An aspartate on a β-strand of the BppU N-terminal domain-containing protein from an Akkermansiaceae bacterium marks the site considered here, its negative charge set among aliphatic and basic neighbours. The binder is a nanobody, numbered sequentially rather than by an antibody scheme. All structures are computational predictions, and each outcome is calculated from the modelled interface, not measured.

Target sequence: MPIIRKVTDIAAAGTFFPLQGSQYEYLPFNALIEFAIVNRDATGTNDLKATVYSGSDVLQEQANVDVKATATAVYPDDFLLQDVAAAGERIGVQLDSVASANAICLTVVRITPL

Starting nanobody: QVQLQESGGGLVQAGGSLRLSCAASGSISSLRIMGWYRQAPGKEREFVAGIFTKDYAIYADSVKGRFTISRDNAKNTVYLQMNSLKPEDTAVYYCAVLKSNNIDEDGISDSDAAYWGQGTQVTVSS

The two are predicted to dock like this:
Amino acid sequence: MPIIRKVTDIAAAGTFFPLQGSQYEYLPFNALIEFAIVNRDATGTNDLKATVYSGSDVLQEQANVDVKATATAVYPDDFLLQDVAAAGERIGVQLDSVASANAICLTVVRITPL
Amino acid sequence: QVQLQESGGGLVQAGGSLRLSCAASGSISSLRIMGWYRQAPGKEREFVAGIFTKDYAIYADSVKGRFTISRDNAKNTVYLQMNSLKPEDTAVYYCAVLKSNNIDEDGISDSDAAYWGQGTQVTVSS
């Protein structure tokens, strides 16, 4: 079962695409896709927004990424966004930060072939 | 243009400690992920530890619990505290700046580094 684990160092305000260029950004088979997005910055600010998509479906748009004190994504509790996607479809996460404060964002995608 | 200079290597007995330093100069920004790699004779260069621009660090399994990476952004310096050293830790240790602030935590290799230091030798005698 492929798992994507990306750690993004958001050292300044901007837009980031953690899954771009990864091996499974474009699905090689039909799959159940489960996403976890964790902001481990202990400052407790809601400076980070996430948009999550699978093909043409927007699963979440500009939603606050809550700060989680642990450095990990725990399956299944942290994998709240799911989709069944076809071979050839693109999966993506867009992170938007408008604050000058740093964030460390963990993006984990579980890919279960169907 | 980035220059990295390692120091603090040497000869130490097994069970001992060393602290490596890496001074960065040139156009390097405190916005970059930095790390340590090592290369033993006849082996490929391998990732040891990485430090993000905040207090987040990642480690190779072989050094977890024994090595600690840290940074001082005011001095543009990264440190590697190496405790409980073993003969298998013998290698040339290289400081590096990573290509991207978006890394695959499970697949870090020397291809992820953009800039390298010259290396410092660590020799752990049995």

At the outset, CDR3 pairs backbone to backbone with target Arg5, Val7 and Asp9, while CDR2 covers a surface around target Val7 and Ile104. Each variant mutates the incumbent, the best design so far, and is judged against it.

The first variant is T53P/Y56W/N101K. Binder Thr53 and Asn101 hydrogen-bond to target Asp9, and binder Tyr56 rests on target Val7, Arg40 and Ile104. The combination is expected to hurt severely. No reliable pose emerges, possibly because proline lacks threonine's hydrogen-bond donors.

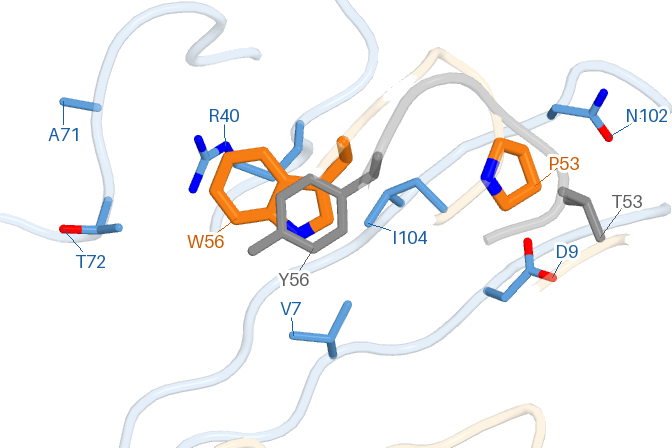
T53P and Y56W near target Val7, Asp9, Arg40 and Ile104, with old side chains gray, new ones orange and target residues blue. In every panel, a dashed line is a polar contact in that particular model; a bond that most other predictions lack is treated as absent in the text.

In F52L/Y56F/I103T/D104A, both original aromatics cover target Val7 and Ile104, binder Ile103 pairs with that valine's backbone, and binder Asp104 meets target Lys6. These mutations are expected to hurt greatly. The binder's placement becomes uncertain, perhaps reflecting reduced cover of the hydrophobic patch.

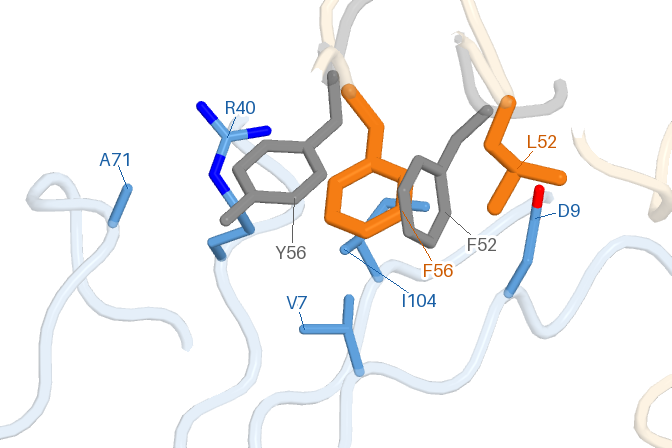
Y56F and F52L, laid onto the incumbent's pose, near target Val7, Arg40 and Ile104.

K54R/Y56F/N101L alters binder Lys54, which forms a salt bridge with target Asp41, along with the tyrosine over target Val7 and the asparagine beside target Asp9. The set is expected to do considerable harm. Arginine preserves the charge, but without a dependable pose the cause remains open.

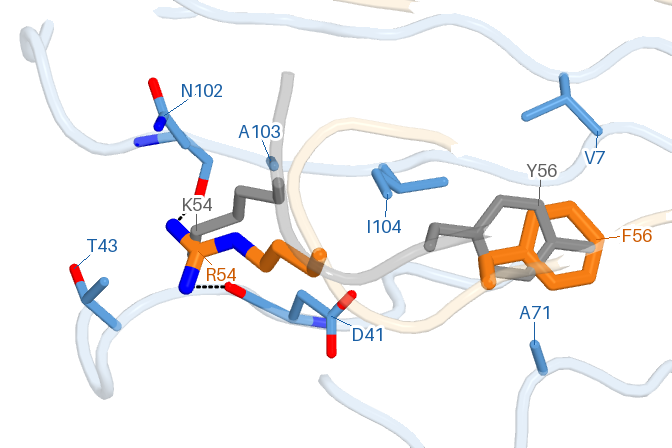
K54R and Y56F near target Val7, Asn102 and Ile104.

F52D/N102Y/D104N/E105M replaces the ring on target Val7 and Ile104, an asparagine bonded to target Thr8 and Pro18, and acids beside target Lys6 and Arg5. It is expected to hurt badly, and yields no trustworthy complex. A carboxylate on a hydrophobic surface is one plausible cost.

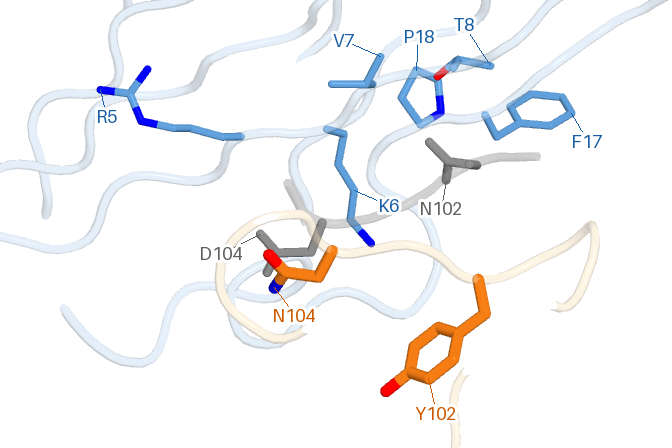
N102Y and D104N, laid onto the incumbent's pose, near target Lys6, Thr8 and Pro18.

Y56D/N101H changes the tyrosine lying across target Val7, Arg40 and Ile104 and the asparagine paired with target Asp9. The pair is expected to hurt sharply. The pose is unresolved, though aspartate seems too short and polar to replace the ring's packing.

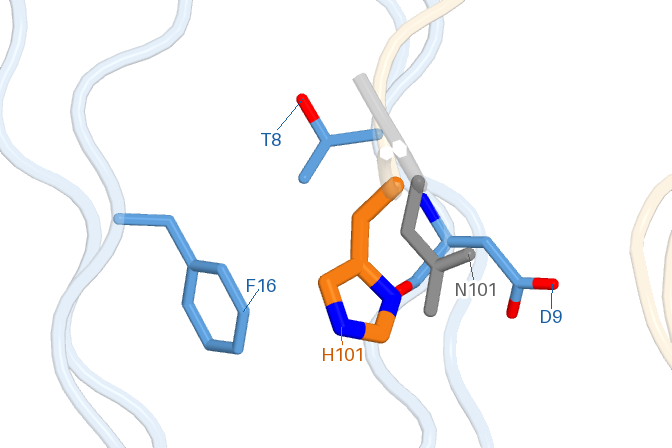
N101H near target Thr8, Asp9 and Phe16.

With L31S/F52N/D106T, the affected contacts are to target Ala11, the Val7 patch and, through a salt bridge, Arg5. Substantial harm is expected, so the starting design remains the incumbent. No convincing pose is found; lost hydrophobic surface and lost charge could both contribute.

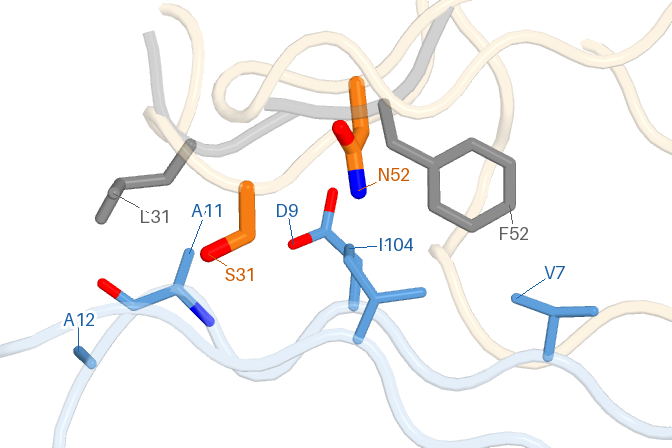
F52N and L31S, laid onto the incumbent's pose, near target Val7, Ala11 and Ile104.

I103L/G107Y exchanges the isoleucine paired with target Val7 and a glycine with no lasting contact. This is expected to help, and both mutations are carried forward. Binder Leu103 keeps the backbone bond, while Tyr107 finds no stable partner. Binder Asn102 gains packing against target Thr8 and Phe16, but CDR1 loosens from target Asp9 and Ala11, so the contacts do not clearly explain the gain.

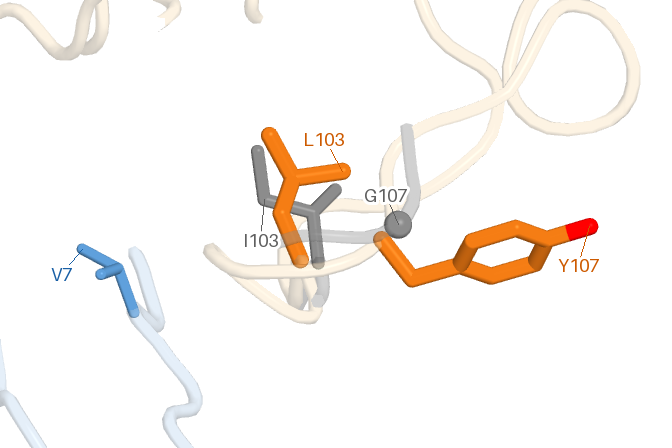
I103L and G107Y with target Val7.

L31Y/Y56L replaces a leucine that only grazes target Asp9 and Asn102, and the tyrosine on target Val7, Arg40 and Ile104. The expected effect is neutral, and the incumbent stays. Binder Leu56 still reaches target Arg40 and Ile104, suggesting that an aliphatic group can do part of the ring's work. Binder Tyr31 holds no contact, and at target Asp9 a new salt bridge from binder Arg32 may offset contacts lost by binder Thr53 and Asn101.

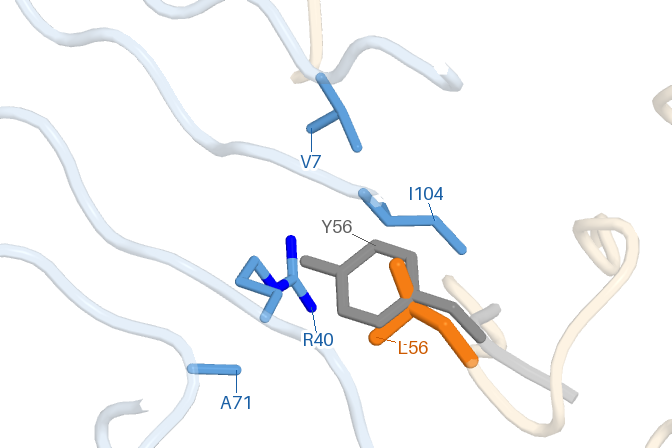
Y56L near target Val7, Arg40 and Ile104.

F52V/N102V/L103W/D106Y involves both the ring and the backbone partner of target Val7, the asparagine bonded to target Thr8 and Pro18, and the salt bridge to target Arg5. Together these are expected to hurt heavily. The complex cannot be modelled with confidence, and no single mutation can be blamed.

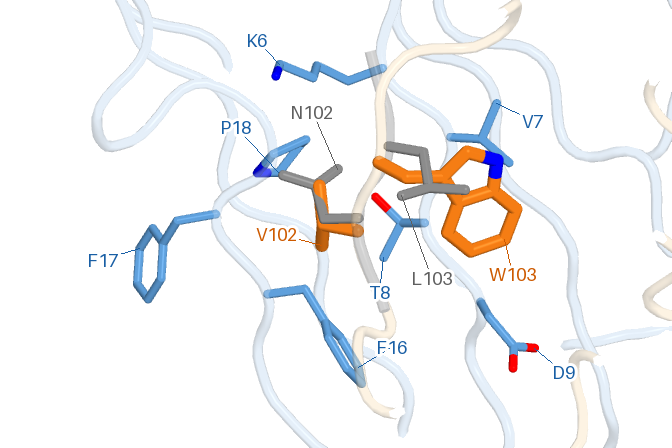
N102V and L103W near target Val7, Thr8, Phe16 and Pro18.

In I28T/K54D/D55G, only binder Lys54 has steady partners beforehand, target Asp41 and the backbone of target Asn102. The variant is expected to help and becomes the incumbent. Binder Asp54 now forms a salt bridge with target Arg40 and lies against target Ile104. Binder Thr53 releases target Asp9, while binder Arg32 bridges to it and reaches target Ala11 and Asn102. The rearranged charge pairs probably account for the gain, although no mutation is tested alone.

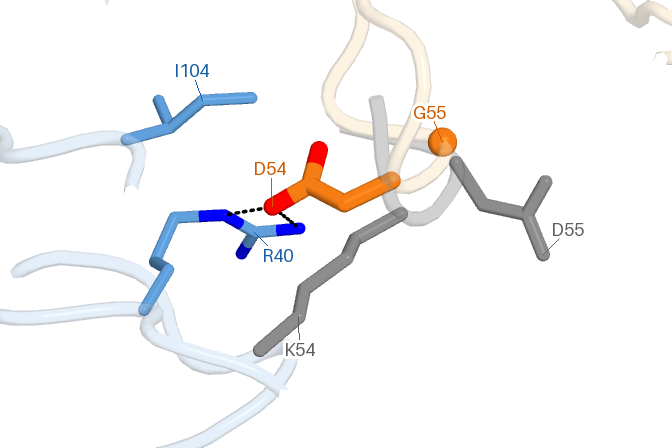
K54D and D55G near target Arg40 and Ile104, with the old binder laid onto the new pose.

I33L/N101P/L103I/E105D changes a marginal neighbour of target Asp9 and the residues whose backbones pair with target Asp9, Val7 and Arg5. It is expected to hurt markedly. No reliable pose remains, plausibly because proline, lacking an amide hydrogen, interrupts strand pairing.

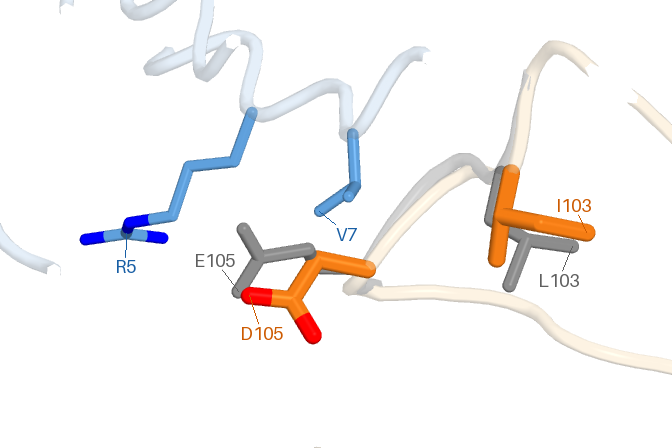
E105D and L103I near target Arg5 and Val7.

Of the positions in I33F/E105W/Y107N, binder Glu105 lies against target Arg5 and Val7, while the others merely brush target Asp9 and Gln23. Serious harm is expected here. The pose is uncertain, but an indole may be a poor substitute for an acid beside arginine.

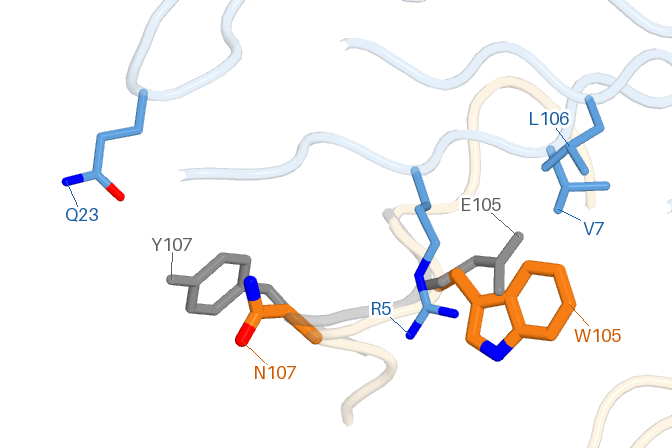
E105W and Y107N near target Arg5, Val7 and Gln23.

R32Q/L103Y replaces the arginine spanning target Asp9, Ala11 and Asn102, and the leucine paired with target Val7. The two are expected to hurt greatly. Binder Tyr103 retains the backbone bond, whereas Gln32 only leans on target Asp9, and binder Asp54 leaves target Ile104. The missing salt bridge is the likeliest cause, though tyrosine's bulk may contribute.

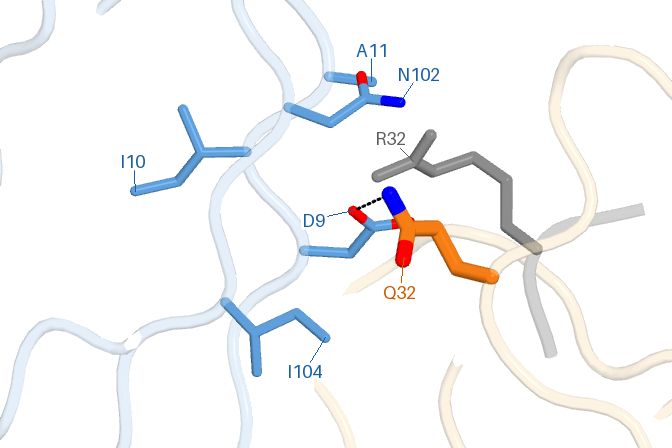
R32Q near target Asp9, Ala11 and Asn102.

Y56F/D104N removes a hydroxyl from the ring on target Val7, Arg40 and Leu106, and the charge beside target Lys6. This is expected to hurt severely. Both residues keep their partners, and binder Phe56 adds target Ile104, so contacts do not explain the result. Since a variant with leucine at binder position 56 is tolerated, weaker attraction to target Lys6 is a reasonable suspicion.

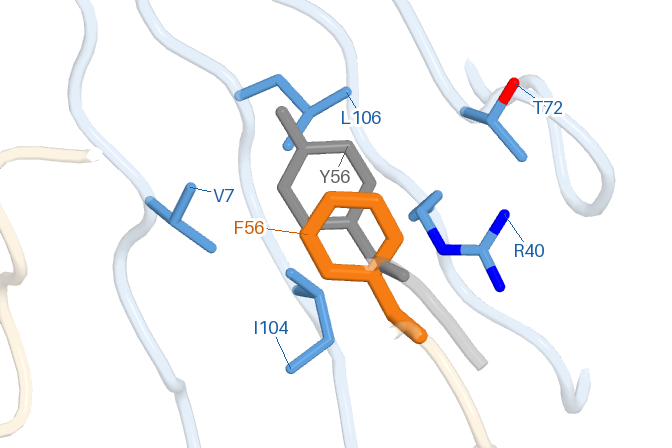
Y56F near target Val7, Arg40, Ile104 and Leu106.

D104Y/Y107F changes the same aspartate at target Lys6 and the tyrosine skimming target Gln23. The expected harm is large. Binder Tyr104 touches target Lys6 and Ser22, while binder Phe107 has no regular partner. Added packing apparently does not replace the negative charge, although that change is again not isolated.

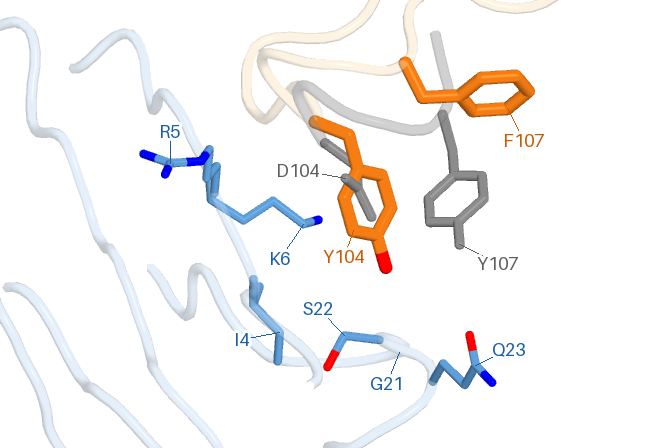
D104Y and Y107F near target Lys6, Ser22 and Gln23.

I33A/T53V/L103V/Y107D alters the backbone partner of target Val7, faint contacts with target Asp9 and Gln23, and a threonine now disengaged. These mutations are expected to help, and all are kept. Binder Val103 preserves the pairing, and Val53 just reaches target Ile104. Binder Ser100 gains packing and hydrogen bonds with target Asp9, although binder Asn102 loses its bond to target Thr8. Smaller side chains may let CDR3 settle further along the strand.

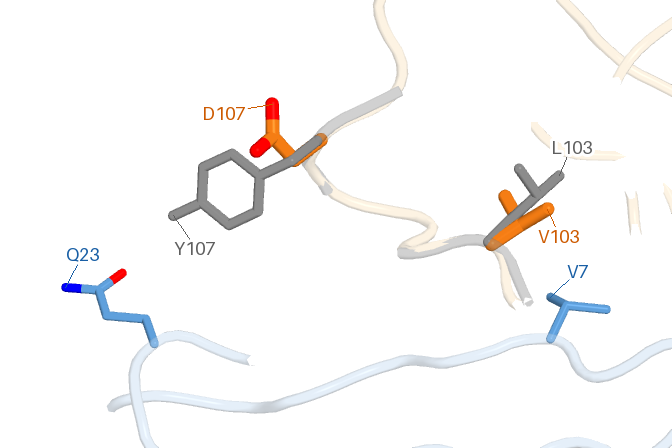
L103V and Y107D near target Val7 and Gln23.

F52L/D54E/G55P replaces the ring on target Val7 and Ile104, the aspartate bridged to target Arg40, and the adjacent glycine. The variant is expected to hurt badly and is set aside. With no credible pose, reduced packing and a proline-constrained CDR2 are only possible explanations.

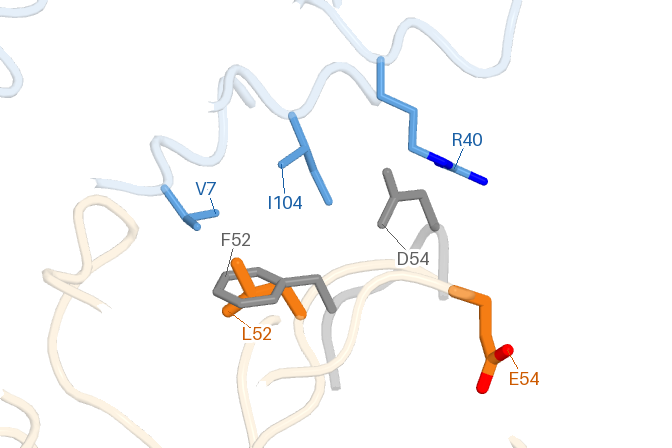
F52L and D54E near target Val7, Arg40 and Ile104.

The best design overall thus carries I28T/I33A/T53V/K54D/D55G/I103V/G107D. It is predicted to be far better than the start, with a confidently modelled interface.

Final nanobody: QVQLQESGGGLVQAGGSLRLSCAASGSTSSLRAMGWYRQAPGKEREFVAGIFVDGYAIYADSVKGRFTISRDNAKNTVYLQMNSLKPEDTAVYYCAVLKSNNVDEDDISDSDAAYWGQGTQVTVSS

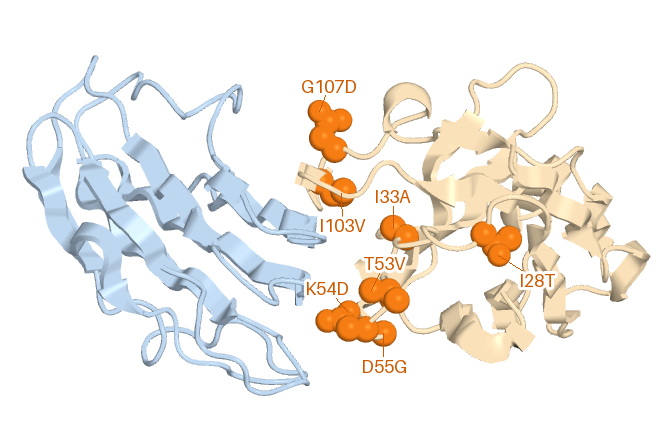
The final complex, with the target pale blue, the binder pale orange and side chains that differ from the start as orange spheres.

Against this target, the predictions favor a CDR3 whose backbone, at positions 100, 101, 103 and 105, pairs with target Asp9, Val7 and Arg5. An aliphatic side chain suits binder position 103, and binder Asn102 bonds to the backbone of target Pro18. Around this pairing they favor complementary charges: binder Arg32 at target Asp9, binder Asp54 at target Arg40, and acids at binder positions 104 to 106 beside target Lys6 and Arg5. Binder Phe52 and Tyr56 cover target Val7, Ile104 and Leu106, with leucine tolerated at 56 in one variant. They disfavor variants that neutralize those charges, replace binder Phe52, or put proline or bulky aromatics into the paired segment, though each of these preferences is inferred from mutations made in combination.